Side-chain recognition between a nanobody and topoisomerase II

A site built largely from β-strands poses a mixed chemical problem. Nonpolar side chains lie close to charged groups and backbone amides, and a binder that covers the former must compensate the latter for any water they lose. The target here, a sequence from topoisomerase II, presents such a site, bordered by helical and loop residues.

Target sequence: MVSKTYYFALNLNYDECMAYYEGHYTQVQVLSDCGKTIRFDASKLRPFVSSIGIKGRFRIHLTAENKFISLEKII

The binder is a nanobody of 117 residues, with this starting sequence: QLQLVESGGGLVQAGGSLRLSCTASGSTFYMGWFRQGPGKEREFVAYIFTSNGATYYADSVKGRFTISRDNAKNTLYLQMNSLKSEDTAVYYCAATESPFGYRGNVWGKGTRVTVSS

Folding the sequences together gives this model.
């Protein structure tokens, strides 16, 4: 399976994360390092939520059809 | 609607410095700089997050470029030092109003930077 890889950063404090989950938002939109807008299901960020929020740089793998494969925190 | 206006581009000799500005017309979640050199894909240069000022840089510019923001003026800056010919590009300001919901990123028209040897 051919995949596409994008890098991006997030810096959400805890309150911003909680407002999202309480507000029932389903999508996250990020600007990747190559300038493309990447949208994915916000549930994919749940493993990375901490007491300080979601902070770091991430690598996302998508199929050629832009379906989610994986998301990793790299810093 | 959010609008971004860049300024500060120009011609500069290698080793020189240049400061870019980008003024936003409204609230932003993050702002950043991208660039596109001749015959190249657009690439990330630096981000700054509005709420806490956290910054991220591309490896190619780390230590030479500094991103900063004046919250009162809603203005993003990029201080470019020790410029090299490979820094020649059109530099674009980009921003988003929120990471939630279905809103696209906003781009400026770009400002040209030419580094001569």
């Amino acid at each position: 399976m051919v995949s596409k890889t994008y890098y991006f950063a997030l810096n959400l404090n805890y309150d911003e994360c909680m407002a999202y989950y309480e507000g029932h938002y389903t999508q996250v939109q990020v600007l990747s390092d190559c300038g493309k807008t990447i949208r994915f299901d916000a549930s994919k960020l749940r493993p990375f939520v901490s007491s300080i929020g979601i902070k770091g740089r991430f690598r996302i793998h998508l199929t050629a059809e832009n379906k989610f494969i994986s998301l990793e925190k790299i810093i | 609607q959010l609008q971004l206006v860049e300024s500060g581009g120009g011609l500069v000799q290698a080793g020189g410095s240049l400061r870019l500005s980008c003024t936003a017309s409204g609230s932003t979640f993050y702002m950043g700089w991208f660039r596109q050199g001749p015959g190249k894909e657009r690439e990330f240069v630096a981000y700054i997050f509005t709420s806490n000022g956290a910054t991220y840089y591309a490896d190619s510019v780390k230590g030479r470029f500094t991103i900063s923001r004046d919250n009162a003026k809603n203005t993003l800056y990029l201080q470019m030092n020790s410029l090299k010919s490979e820094d020649t590009a059109v530099y674009y300001c980009a921003a988003t109003e929120s990471p939630f919901g279905y809103r696209g990123n906003v781009w400026g028209k770009g400002t040209r930077v030419t580094v001569s040897s």

All structures and outcomes are computed rather than measured, each effect coming from a comparison of predicted interfaces. Residues are numbered sequentially along each chain, without antibody conventions. Each mutant is made from the reference, the best design so far, and ranked against it. The first reference is the starting design, which has no reliably predicted position on the target.

1. R103K exchanges one cation for another in the binder's third hypervariable loop, CDR3, where the contacts of Arg103 are unknown. For this mutant, the predicted strength of binding persists. The backbone of Lys103 hydrogen-bonds to target Gln29 and Arg39, an interaction that would need neither side chain in particular. The reference keeps arginine.

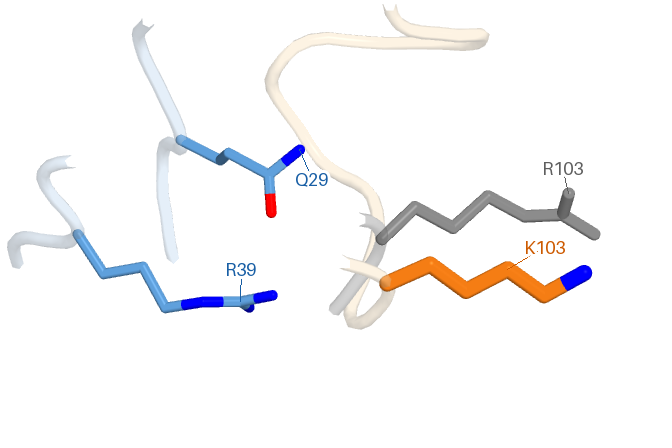
R103K beside target Gln29 and Arg39, with the old side chain in gray, the new one in orange and target residues in blue. Each close-up shows one of several predicted models, with close polar atoms joined by dashes; only those that persist from model to model count as bonds in the text.

2. F49L replaces an aromatic ring at the start of the binder's CDR2 with a branched aliphatic group. The partners of Phe49 cannot be assigned in the reference. If this substitution were made, binding would probably be compromised. The mutant also lacks a dependable placement, so no contact explains the loss, and Phe49 stays.

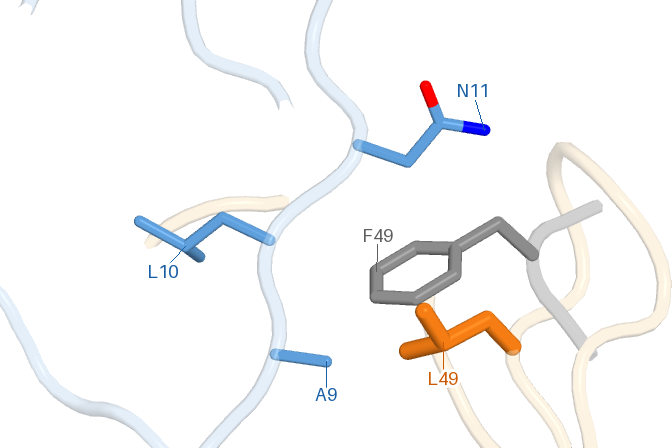
F49L with target Ala9, Leu10 and Asn11.

3. F100G removes the side chain of CDR3 residue Phe100, whose contacts are likewise undefined. In terms of predicted binding, this is a step backward from the reference. No trustworthy arrangement of the complex emerges, but the loss of nonpolar surface and a more flexible loop are both plausible costs.

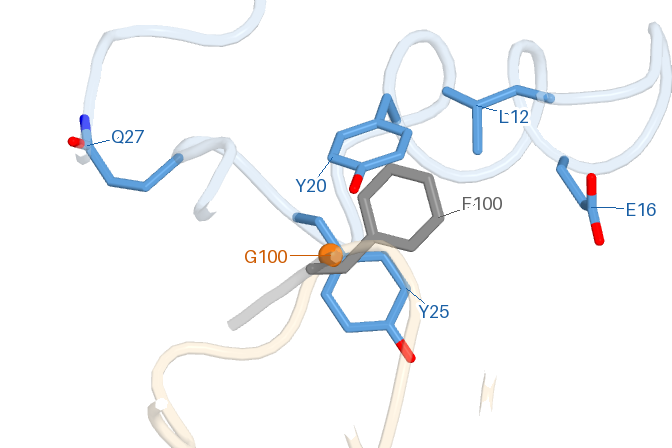
F100G with target Leu12, Glu16, Tyr20, Tyr25 and Gln27.

4. F49V puts a small, β-branched side chain in place of binder Phe49, still without assigned partners. With valine in place, modelled binding is weaker than for the reference, and the geometry remains uncertain. Since leucine also falls short, the position may need the size or flat face of a ring as well as hydrophobicity.

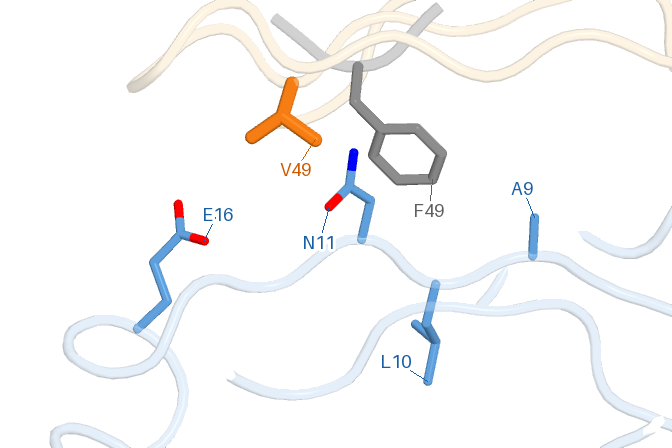
F49V with target Ala9, Leu10, Asn11 and Glu16.

5. G101L adds a bulky side chain at Gly101 in CDR3, whose surroundings on the target are unresolved. The predicted strength of binding shrinks. This mutant cannot be placed reliably either, so it is only an inference that the loop needs the compactness or backbone freedom of glycine. The starting design remains the reference.

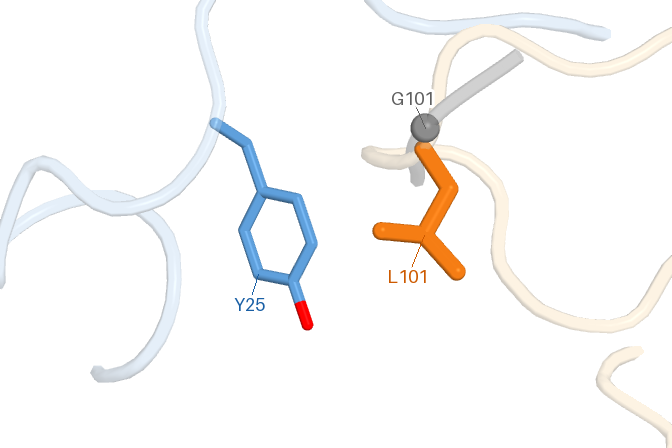
G101L with target Tyr25.

6. Y30L trades a phenol in the binder's CDR1, again with no assignable contacts, for a smaller aliphatic group. This exchange would be expected to improve binding. The complex now takes a defined arrangement in which Leu30 rests against target Leu31, suggesting that leucine fits this nonpolar spot more easily than tyrosine does. The mutant becomes the reference.

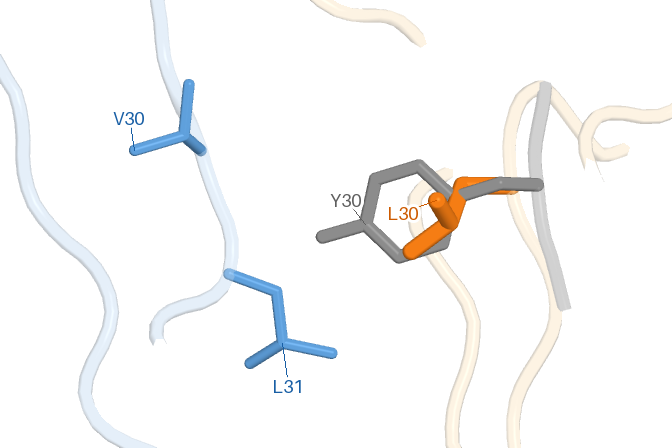
Y30L with target Val30 and Leu31.

7. Y47Q alters the binder strand leading into CDR2. Tyr47 lies against target Ala9 and hydrogen-bonds to the backbone of Leu31, Ser32 and Asp33, as well as to the Asp33 side chain. In computed binding, the substitution is a setback, and the nanobody loses its well-defined placement. Glutamine can form hydrogen bonds, but probably cannot reproduce the reach and packing of a rigid ring tipped with a hydroxyl. Tyr47 is retained.

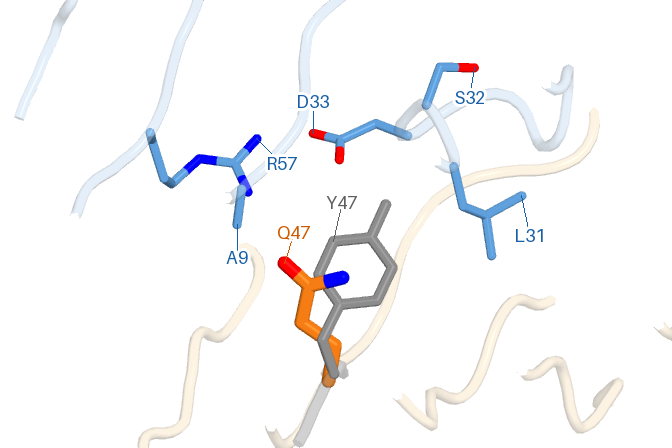
Y47Q with target Ala9, Leu31, Ser32, Asp33 and Arg57.

8. P99L replaces a CDR3 proline that shares a backbone-to-backbone hydrogen bond with target Gln29. With leucine in place, predicted binding is about the same as for the reference. The bond survives, Leu99 meets target Leu12 and Val28, and binder Ala54 gains contact with target Asn11. The added packing may be offset by the loss of proline's rigidity, and the substitution is not carried forward.

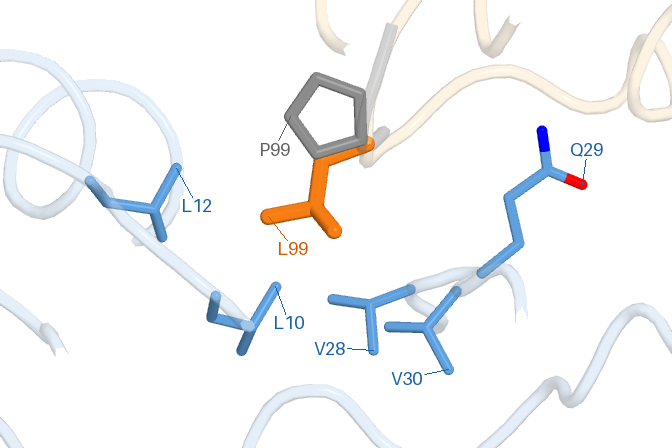
P99L with target Leu10, Leu12, Val28, Gln29 and Val30.

9. T96L lengthens a side chain near the base of CDR3 and removes its hydroxyl. Thr96 only grazes target Gln29 and Leu31. For this mutant, the computed strength of binding grows. Leu96 packs against target Gln29 and Val30, while binder Tyr47 gains contact with target Leu31 and the backbones of binder Ser98 and Asn105 form hydrogen bonds to target Gln29 and Thr37, respectively. Leucine probably fills space that threonine leaves open and helps seat the loop. The reference is now Y30L+T96L.

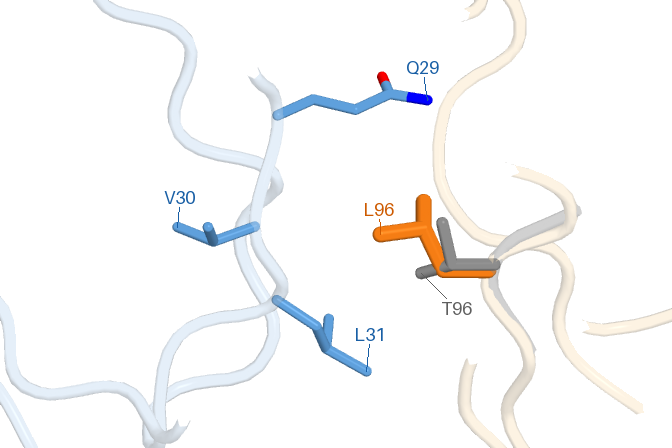
T96L with target Gln29, Val30 and Leu31.

10. F100S puts a small polar group where binder Phe100 lies against target Leu12, Tyr20 and Tyr25. Were this change made, binding would be expected to suffer. Of those partners, Ser100 keeps only Tyr20. Together with the glycine result, this suggests that the target's nonpolar and aromatic patch calls for a large hydrophobic side chain. Phe100 stays.

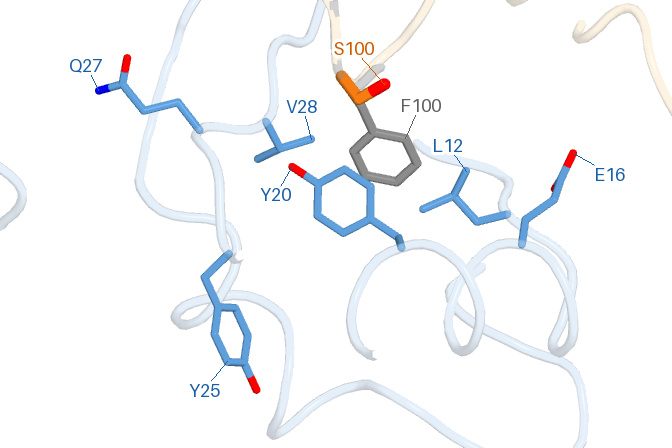
F100S with target Leu12, Glu16, Tyr20, Tyr25, Gln27 and Val28.

11. Y102T shortens CDR3 residue Tyr102, which hydrogen-bonds through its backbone to target Arg39. In terms of predicted binding, it is neither a gain nor a loss. Thr102 makes the same bond, so the ring appears to contribute little. The reference is unchanged.

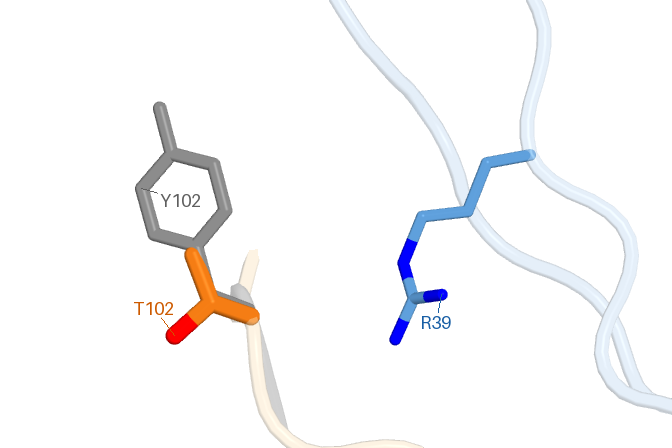
Y102T with target Arg39.

12. Y56M introduces a flexible thioether at the far end of the binder's CDR2, where Tyr56 contacts target Ala9 and Arg57. With methionine in place, modelled binding is weaker than for the reference. Met56 touches the same residues, so the identity of its partners does not explain the difference. A flat, rigid ring may simply lie better against the arginine, and tyrosine is kept.

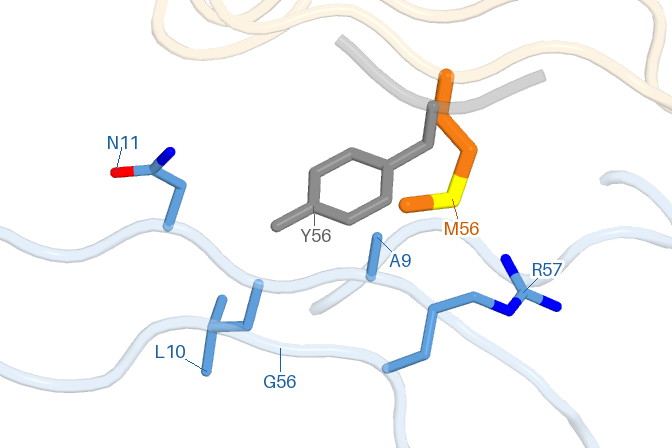
Y56M with target Ala9, Leu10, Asn11, Gly56 and Arg57.

13. Y102D places a negative charge at binder Tyr102, whose backbone bonds to the positively charged target Arg39. The predicted strength of binding holds steady. Asp102 preserves the backbone bond but forms no salt bridge in the model, a reminder that nearby opposite charges need not pair. The substitution is not adopted.

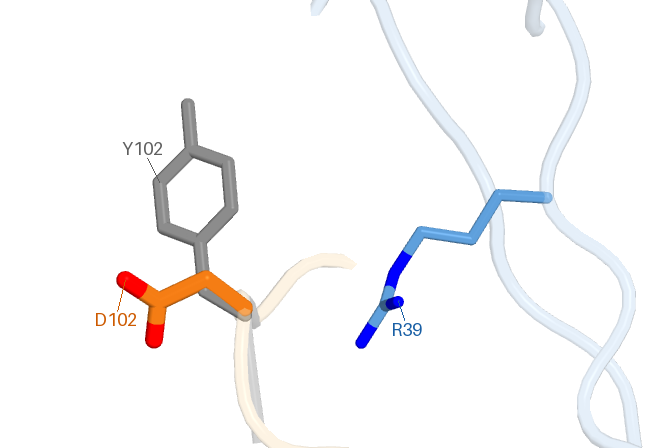
Y102D with target Arg39.

14. N105A trims an amide side chain to a methyl group late in CDR3. Asn105 touches target Leu31 and hydrogen-bonds to target Thr37 through both backbone and side chain. If it were replaced by alanine, binding would be expected to improve. Ala105 keeps the Leu31 contact and the backbone bond, while the side-chain bond disappears, as does the packing of binder Tyr47 against Leu31. These losses do not account for a gain; possibly the amide costs more to dehydrate than its bond repays. N105A joins the reference.

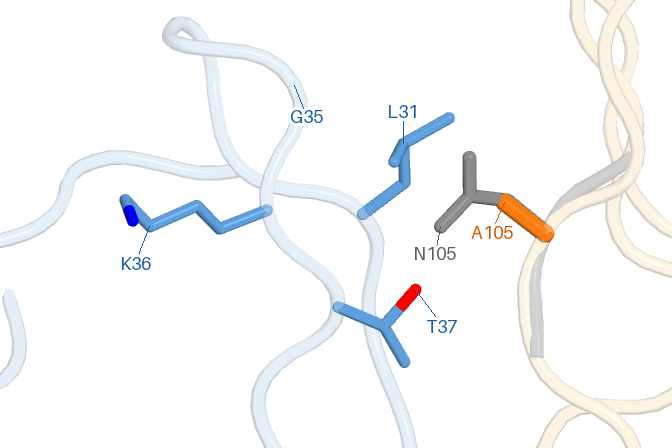
N105A with target Leu31, Gly35, Lys36 and Thr37.

15. N52T exchanges an amide for a branched alcohol in CDR2, where binder Asn52 hydrogen-bonds to target Asn11. For computed binding, this is neither an advance nor a retreat. Thr52 keeps the bond and lies against target Asn11 and Asn13. Binder Ala54 gains packing against Asn11, and binder Ser51 and Tyr56 gain hydrogen bonds to target Glu16 and Asn11, respectively. The new bonds may do little more than replace bonds to water. The reference keeps asparagine.

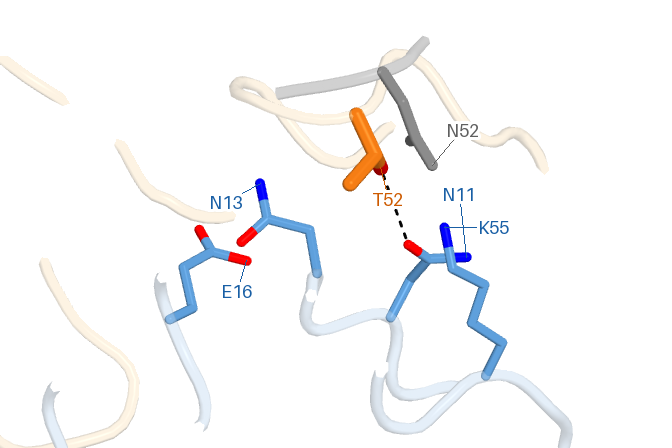
N52T with target Asn11, Asn13, Glu16 and Lys55.

16. Y102P constrains the CDR3 backbone at Tyr102, which in the present reference makes only marginal contact with target Arg39. With proline in place, predicted binding is about level with the reference. The backbone of Pro102 bonds to Arg39, and binder Phe100 gains contact with target Glu16 while losing Tyr20. As with threonine and aspartate, the side chain seems to matter little here, and the reference stands.

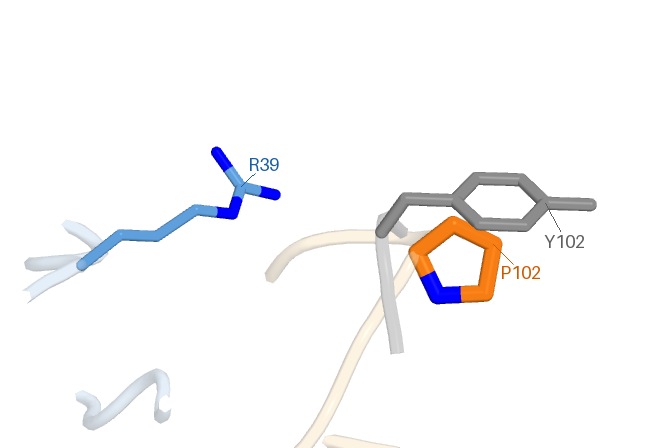
Y102P with target Arg39.

The best design of the series is Y30L+T96L+N105A. Its predicted binding ranks far above that of the starting design, although its interface is modelled with only moderate confidence.

Final sequence: QLQLVESGGGLVQAGGSLRLSCTASGSTFLMGWFRQGPGKEREFVAYIFTSNGATYYADSVKGRFTISRDNAKNTLYLQMNSLKSEDTAVYYCAALESPFGYRGAVWGKGTRVTVSS

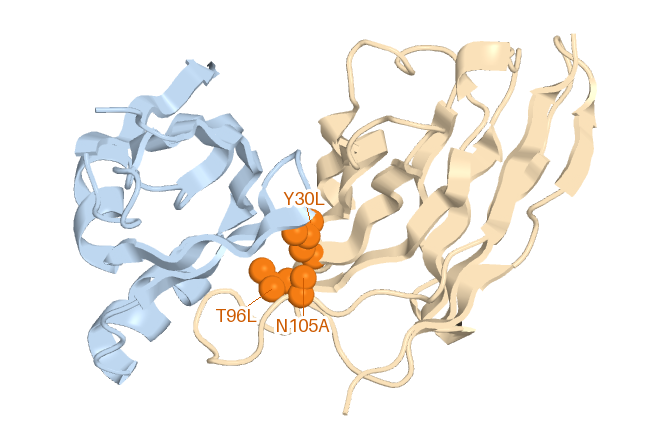
The whole final complex, with the target in pale blue, the binder in pale orange and the side chains changed by Y30L+T96L+N105A as orange spheres.

The predictions favor a binder that covers the target strand from Gln29 to Leu31 with aliphatic groups of suitable size: leucine at binder positions 30 and 96, and alanine at 105. Polar recognition there falls largely to the binder's backbone, which bonds to target Gln29 through residues 98, 99, 101 and 103, and to target Thr37 through residue 105.

Around this center, the predictions favor aromatic side chains. Binder Tyr47 supplies hydrogen bonds around target Asp33, Phe49 covers target Ala9 to Asn11, Tyr56 meets target Ala9 and Arg57, and Phe100 lies against target Tyr20 and Tyr25. Binder Phe29, Phe34, Phe44 and Trp107 also make contact, though no mutant tests them.

The changes to avoid, on this evidence, are exchanging the rings at binder positions 47, 49, 56 and 100 for smaller or more flexible groups, and adding bulk at Gly101. Position 102 tolerates varied chemistry, and positions 52, 99 and 103 each accept the alternative tried, but none of these substitutions improves predicted binding, even where it adds contacts.